The target was a putative pre-16S rRNA nuclease from Pseudomonadota, and the site lay on a surface where strands, loops and part of a helix meet. An 84-residue helical minibinder was altered in steps, each made on the best design so far. All structures and binding effects were computed rather than measured, and may be mistaken.

Target sequence: MPEIQASHATGRHGAGQPTIGVVMGFDFGEKLIGVAIGNTLTASARALQSVRAERREAKFEAIARLIAQWEPVQLVVGLPLSREGEEQLRSTQARRFANQLHGRFKLPVALVDERYTSRAAEDAGAADVDAESARLILEQYLHTHH

Starting binder sequence: PDDEKEKMKAINFVRKLPIDKAFKPVIEMLKKAVERKNDDLIKDFLKILSKLIKSVSSENRKELYSVVYSLPEEFREKFFELIQ

Co-folded model of the target and the binder:
Amino acid sequence: MPEIQASHATGRHGAGQPTIGVVMGFDFGEKLIGVAIGNTLTASARALQSVRAERREAKFEAIARLIAQWEPVQLVVGLPLSREGEEQLRSTQARRFANQLHGRFKLPVALVDERYTSRAAEDAGAADVDAESARLILEQYLHTHH
Amino acid sequence: PDDEKEKMKAINFVRKLPIDKAFKPVIEMLKKAVERKNDDLIKDFLKILSKLIKSVSSENRKELYSVVYSLPEEFREKFFELIQ
């Protein structure tokens, strides 16, 4: 029963079991998409890589290879809202990307409000800032749901 | 990267099998991590197993405790913190 949901728990089945498995997180951008990988049992996440976003089919082919490699059961996409929580062009783009992921890969996709993610990505001197941003997004998802 | 794939293999055992049947393969992965002295994997596998321990048979619990008691003190102390 995969669906796209804002932020929180996946479960109308919330009295039940937490979802067990690998989770893949995304920081959407028009030029680069950051990708992170994690799991629901240790609730830990790692930056994986960035994917070039400029060519539509090439980006989804790259993402398909990552999904085949890691077999995630849940996808996560950051939602960049304004400071006041309002939709922006970037918010619309992120939602469209999440819809495309769901439609192409038939996996549930959760949206994570980026206002509550850590700002440490810029401070840490990360080699891949976009992948590190995806890690922070995924970490927030995992801490909220597991 | 190899550690992350080993961790994901353990996660997939837990997802695809009944918990009591997934427990033993993850214990075997823990034993191999111990043989290789891979402290990060040892910590990760203990964390995974600690989340499952209340859902498995007493035989599987005893096997895990046997492994835990053979580990250096730091790992034993951490494991028992996790299952409290």

The site comprised the target's strand residues V22, I37, G38, N39 and R46, helical residues Q69 and W70, and loop residues I20, G21, L41, T42, E71 and V73. In the starting model, binder helix 1 lay across this surface, and helix 3 reached target T42.

Step 1 made the swaps V14L and R15I in helix 1. Binder V14 had rested against target I20 and L41, and R15 against target I20 and V73. The mutant was predicted to bind far less avidly than the starting design. It could not be placed reliably on the target; extra bulk at position 14 or the loss of the long, charged arginine may have been responsible.

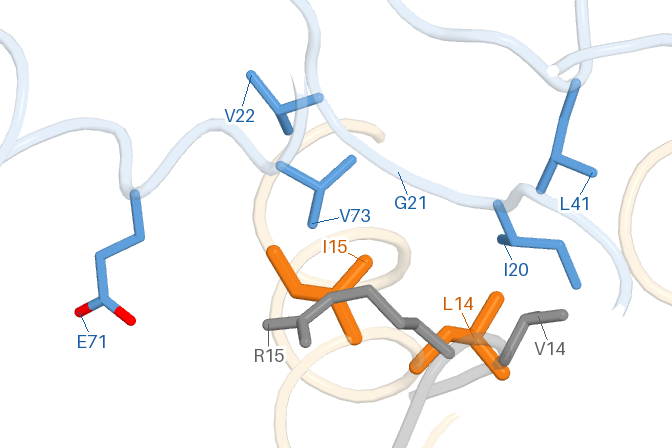
R15I and V14L near target I20, L41, E71 and V73, with old side chains gray, new ones orange and target residues blue. Each close-up shows one of several predicted models, with close polar atoms joined by dashes; the text goes by what most predictions agree on, which may be fewer bonds.

Step 2 combined R15K with D44E and I48V in helix 3. Binder R15 had contacted target I20 and V73, I48 had grazed target L41 and T42, and D44 had no lasting partner. Modelling indicated severely impaired binding, with no well-defined complex. Every swap preserved charge or hydrophobic character, which suggested that side-chain length or shape mattered somewhere among them.

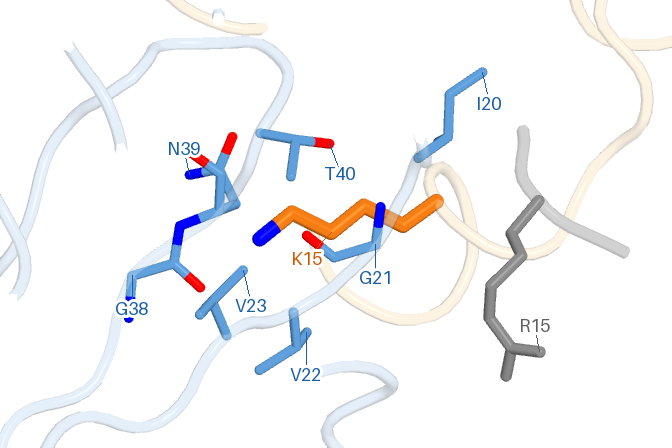
R15K, overlaid on the earlier pose, near target I20, G21 and V22.

Step 3 introduced M8L, K16H and D44Q. In helix 1, M8 had nestled among target V22, G38, N39 and W70, and K16 had formed a salt bridge with target E71; binder D44 was unengaged. With these swaps, the binder was expected to attach much less firmly, and its position became uncertain. Branched leucine may have fitted less well than flexible methionine, and a mostly neutral histidine would be a poor partner for glutamate.

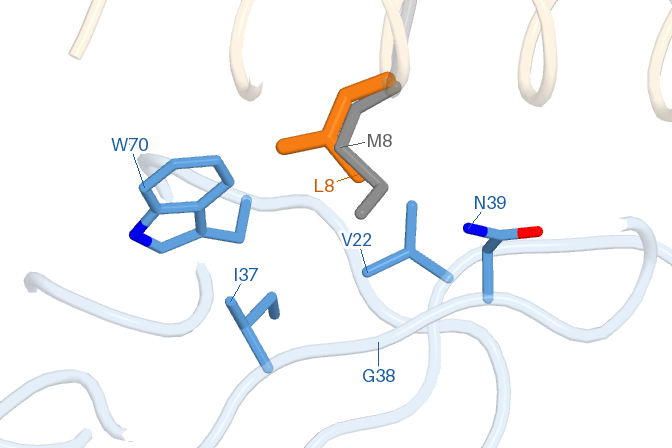
M8L, overlaid on the earlier pose, among target V22, G38, N39 and W70.

Step 4 paired I11M in helix 1 with K51G in helix 3. Binder I11 had lain against target G21, N39 and L41, and K51 had brushed the same leucine. The predicted consequence for complex formation was a large loss. No dependable arrangement emerged; methionine may have been too long for its space, or glycine may have destabilized helix 3.

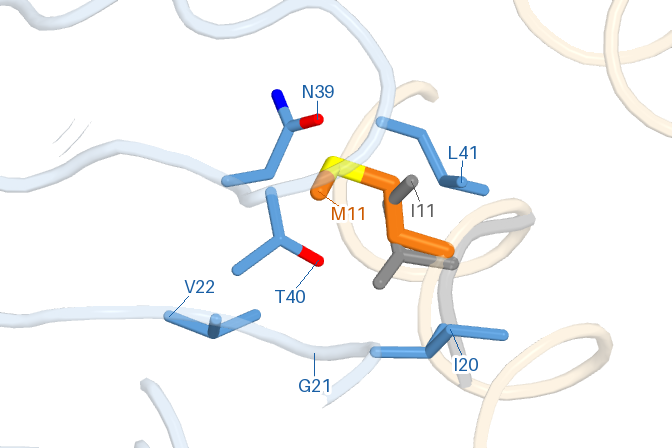
I11M, overlaid on the earlier pose, beside target G21, N39 and L41.

Step 5 made E74S and K78L in helix 5, where neither original residue had maintained contact with the target. The mutant was predicted to bind more avidly and became the best design so far. The new residues also stayed off the interface, while binder R15 gained a salt bridge with target E71 and lost contact with target I20. Any effect was presumably indirect, as contacts at the swapped positions did not explain it.

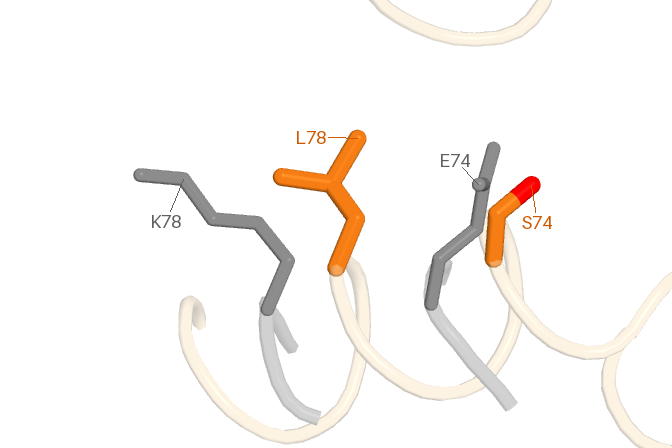
E74S and K78L, with no target residue near enough to be drawn.

Step 6 added E4P, K16M and K51N to that design. Binder E4, early in helix 1, had leaned on target R46 and W70, K16 had paired with target E71, and K51 had rested on target L41. The calculation gave greatly impaired binding and no trustworthy placement. Proline could have disturbed the helix, and methionine could not preserve the salt bridge.

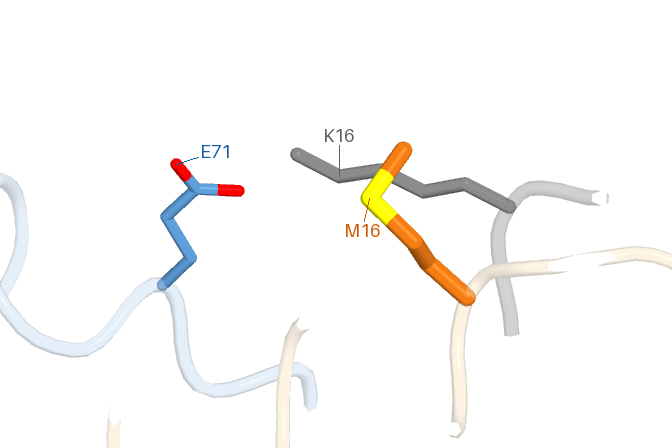
K16M, overlaid on the earlier pose, with target E71.

Step 7 combined E4D and I11M. Binder E4 had contacted target R46 and W70, and I11 had covered target G21, V22, N39 and L41. Carrying both, the binder was expected to attach far less firmly, and its contacts could not be assigned. A second loss involving I11M cast suspicion on methionine there, although the shorter aspartate may also have contributed.

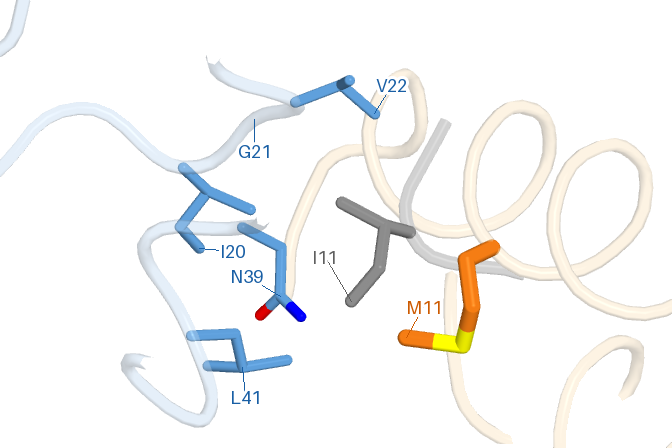
I11M, overlaid on the earlier pose, near target G21, V22, N39 and L41.

Step 8 made M8L and R15M. Binder M8 had sat against target V22, G38, N39 and W70, while R15 had bridged to target E71 and lain along target V73. The computed effect on complex formation was a large loss, with no settled binding mode. A poorly fitting leucine and the removal of a positive charge were both plausible causes.

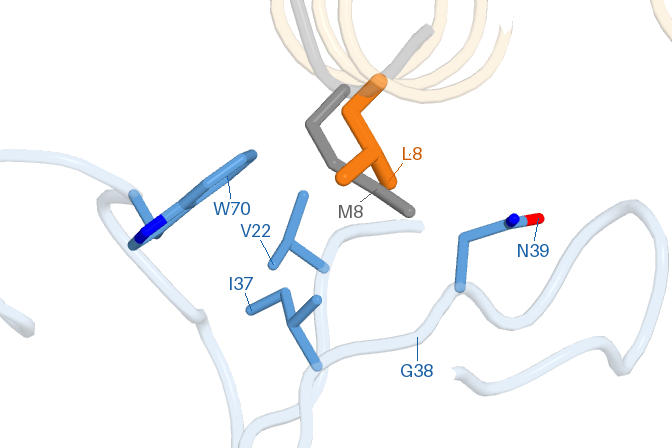
M8L among target V22, I37, G38, N39 and W70.

Step 9 introduced E4Q and V14A. Binder E4 had touched target R46 and W70, and V14 had touched target I20. The mutant was predicted to bind far less avidly than the best design so far, and could not be positioned with confidence. Alanine may have left the target's hydrophobic loop residues poorly covered, but its effect was not separated from that of glutamine.

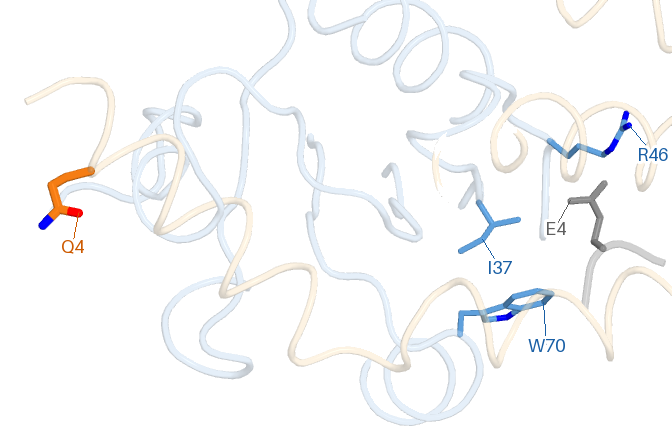
E4Q, overlaid on the earlier pose, near target I37, R46 and W70.

Step 10 replaced two binder lysines through K16V and K51N. The first had formed a salt bridge with target E71, and the second had lain against target L41. Modelling showed sharply impaired binding and left the interface unresolved. Every variant that replaced K16 had fared badly, consistent with a useful charge pair, though each carried other swaps.

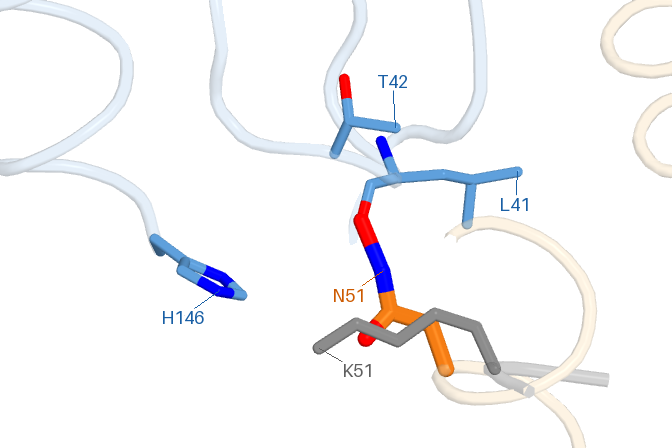
K51N near target L41, T42 and H146.

Step 11 combined I11F with D44Q and K47L in helix 3. Binder I11 had contacted target G21, V22, N39 and L41, K47 had only skimmed target T42, and D44 had no regular contact. This binder was expected to attach much less firmly. No reliable complex was obtained, possibly because a phenyl ring was too large to sit so close to the target backbone.

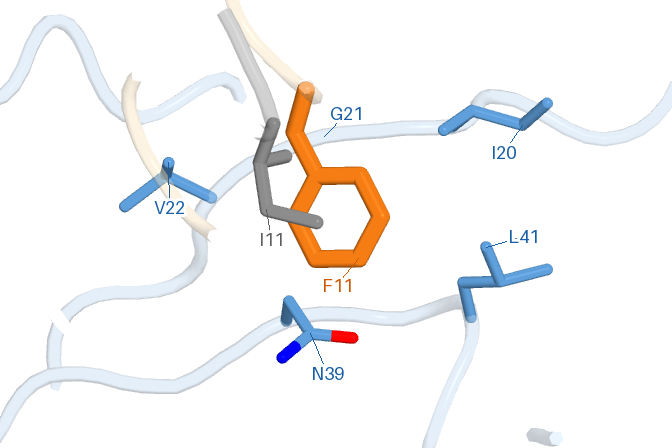
I11F beside target G21, V22, N39 and L41.

Step 12 made N12Q in helix 1 and D39Y in helix 3. Binder N12 had lightly touched target V22, W70 and E71, whereas D39 had no stable partner. The predicted result for complex formation was a loss. Binder Q12 hydrogen-bonded to the backbone of target E71, K5 met target Q69, and Y39 remained unengaged. However, binder R15 lost its salt bridge with target E71, and the new contacts may not have compensated.

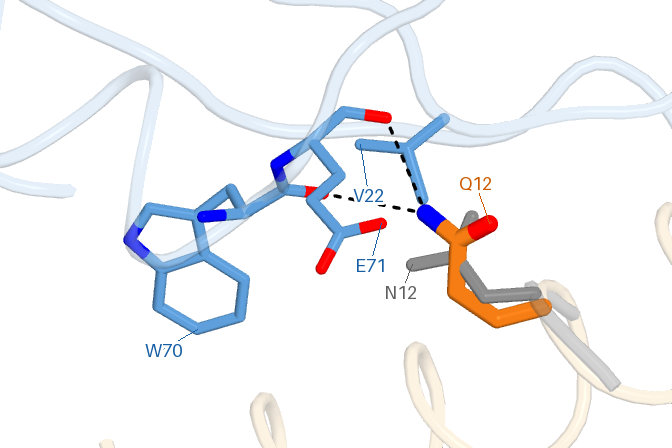
N12Q near target V22, W70 and E71.

Step 13 introduced K7V and I11V in helix 1 and I53F in helix 3. Binder K7 had grazed target S44, I11 had covered target G21, V22, N39 and L41, and I53 had no persistent target contact. The mutant was predicted to bind far more avidly and became the best design so far.

Binder V7 brushed target N39, V11 retained target G21, N39 and L41, and F53 stayed off the interface. Binder R15 regained target I20, and I48 settled against target T42. The smaller residue at position 11 may have let both helices seat better, in keeping with the losses involving methionine and phenylalanine. Removing K7, which had been near target R46 in the starting model, may also have eased charge repulsion. None of the three swaps was tested alone.

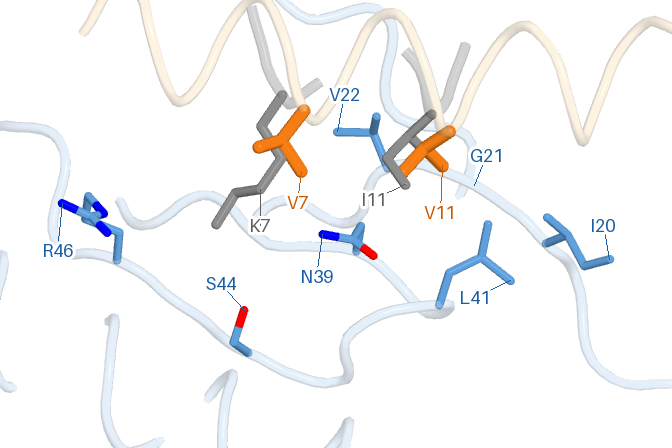
I11V and K7V near target G21, N39, L41, S44 and R46.

Step 14 applied E4V and K51Q to this design. Binder E4 had lain against target R46 and W70, forming a salt bridge with the arginine, and K51 had contacted target L41. Computed binding was essentially unaltered, and the swaps were not kept. Binder V4 touched the same residues without the salt bridge, while Q51 kept target L41 and hydrogen-bonded to its backbone. Either the bridge mattered little or the changes offset each other.

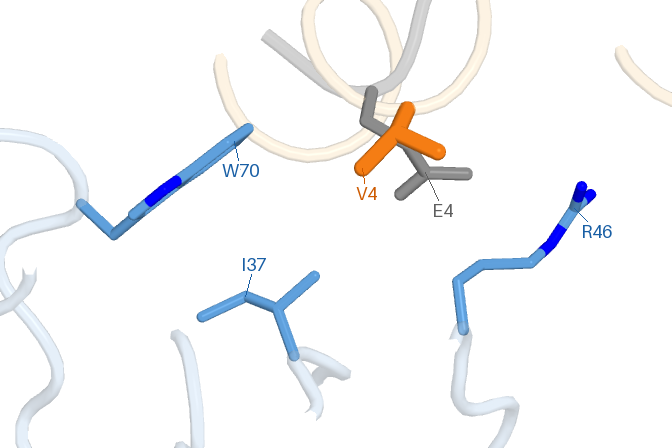
E4V beside target I37, R46 and W70.

Step 15 made M8W, V11L and R15F along helix 1. Binder M8 had fitted among target V22, I37, G38, N39 and W70, V11 against target G21, N39 and L41, and R15 against target I20 and V73. The resulting binder was expected to attach far less firmly and had no clear placement. Added bulk in the middle of the binding face probably kept the helix from seating.

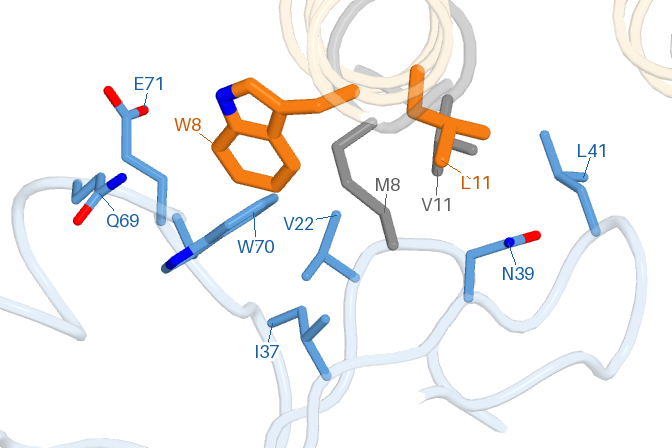
M8W and V11L near target V22, I37, N39, L41 and W70.

Step 16 paired P1S, at the binder's N-terminus, with K51R. Binder P1 had made glancing contact with target W70, and K51 had rested on target L41. No appreciable difference in complex formation was predicted, and the best design so far stood. Binder S1 held no contact, while R51 stayed on target L41 and hydrogen-bonded to the backbone of target T40 and L41. Such bonds may have offered little advantage over bonds to water.

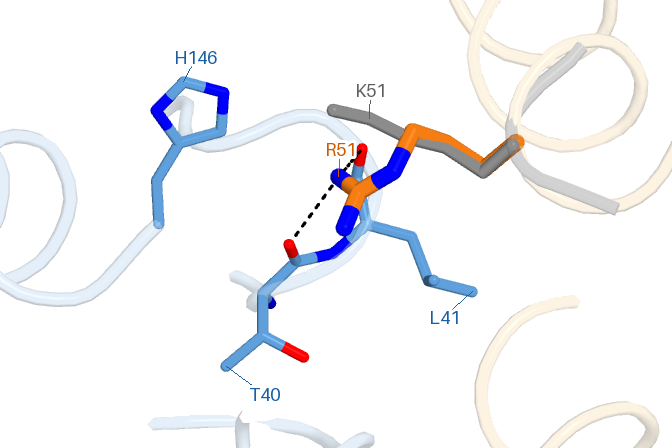
K51R near target T40, L41 and H146.

Step 17 combined E4G, R15Y and K47E. Binder E4 had engaged target R46 and W70, R15 had touched target I20 and V73, and K47 had touched target T42. The mutant was predicted to bind less avidly than the best design so far. Y15 and E47 kept their predecessors' partners, but G4 scarcely reached the target, and the binder shifted. Its V11 exchanged target L41 for V22, its I48 left target T42, and its D44 formed a salt bridge with target R46. Reduced packing and greater flexibility at glycine may have contributed.

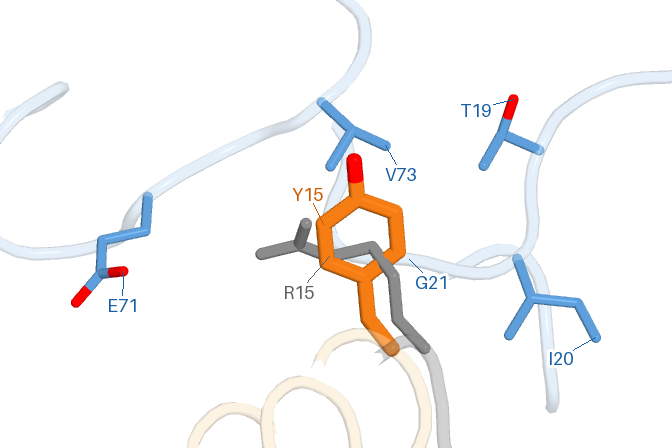
R15Y near target I20, E71 and V73.

Step 18 made E4V and K5R in helix 1. Binder E4 had contacted target W70 and formed a salt bridge with target R46, and K5 had leaned on the same tryptophan. Modelling indicated improved binding, and this became the best design so far. Binder V4 lay against target R46 and W70, while R5 only grazed target Q69 and W70. Binder V11 gained target V22, and R15 lost target I20. Because E4V had made little difference alongside K51Q, the gain may have depended on R5 or on retaining K51.

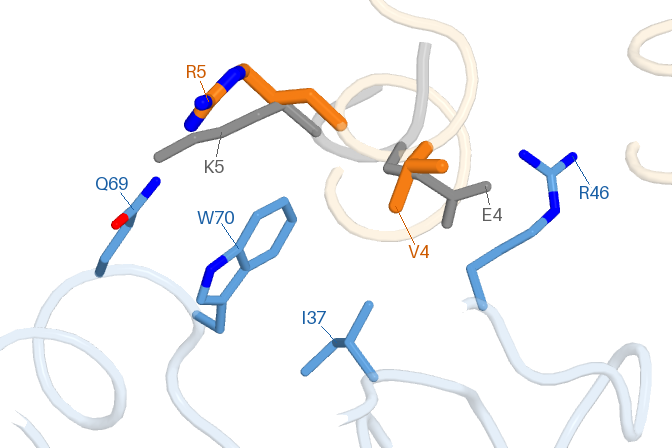
E4V and K5R near target I37, R46, Q69 and W70.

Step 19 introduced R15K and D44E. Binder R15 had formed a salt bridge with target E71 and contacted target V73, and D44 had come to rest on target T42. With these swaps, the binder was expected to attach less firmly. Binder K15 kept target V73 but lacked the bridge, E44 hydrogen-bonded to target T42 and S44, and V11 lost target V22. Arginine's longer reach may have served better than lysine's, although the two swaps were not separated.

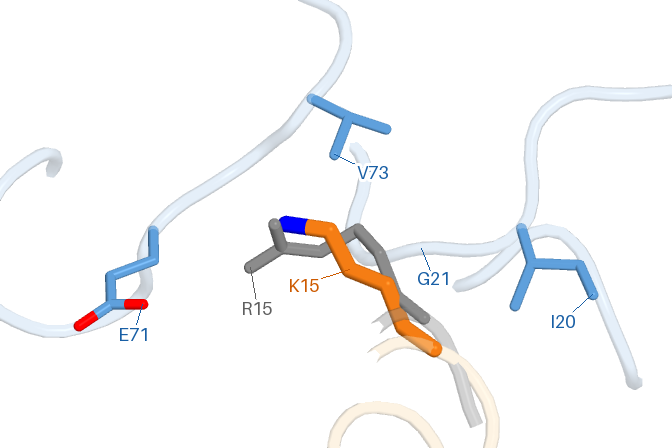
R15K near target I20, G21, E71 and V73.

The best design overall came from step 18 and carried E4V, K5R, K7V, I11V, I53F, E74S and K78L. It was predicted to bind far better than the starting design, and its interface was modelled with confidence.

Final binder sequence: PDDVREVMKAVNFVRKLPIDKAFKPVIEMLKKAVERKNDDLIKDFLKILSKLFKSVSSENRKELYSVVYSLPESFRELFFELIQ

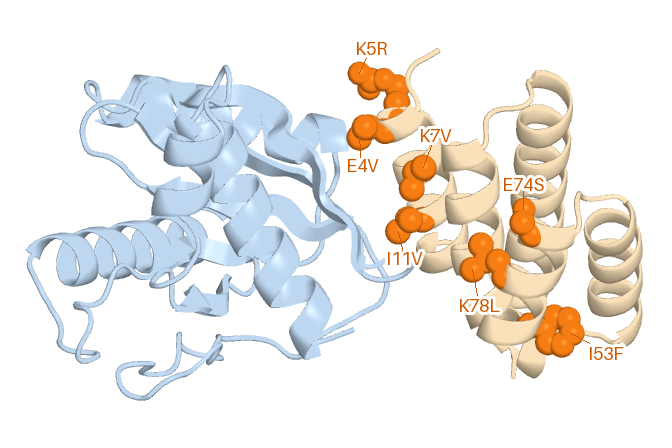
The final complex, with the target pale blue, the binder pale orange and side chains that differ from the start as orange spheres.

Taken together, the predictions favored a binder whose helix 1 presented modestly sized hydrophobic side chains to the target. At the center were a flexible M8, against target V22, I37, G38, N39 and W70, and a compact V11, against target G21, V22, N39 and L41. These were flanked by V14 on target L41 and V4 on target R46 and W70, where a salt bridge appeared dispensable. The preferred designs also had an uncharged residue at binder position 7 and kept the positive R15 and K16 near target E71. Helix 3 supported the interface through D44, K47, I48 and K51 on the target's L41 and T42 loop, with glutamine or arginine apparently tolerated at position 51.

The predictions disfavored variants with leucine or tryptophan at binder position 8, methionine, leucine or phenylalanine at 11, leucine or alanine at 14, glycine or asparagine at 51, or any tested replacement of R15 or K16. The same held for proline, glycine, aspartate and glutamine at position 4. Since all swaps were made in groups, these preferences remained inferences, but they pointed to close shape fit and retained charge pairing with target E71 as more useful than added hydrogen bonds.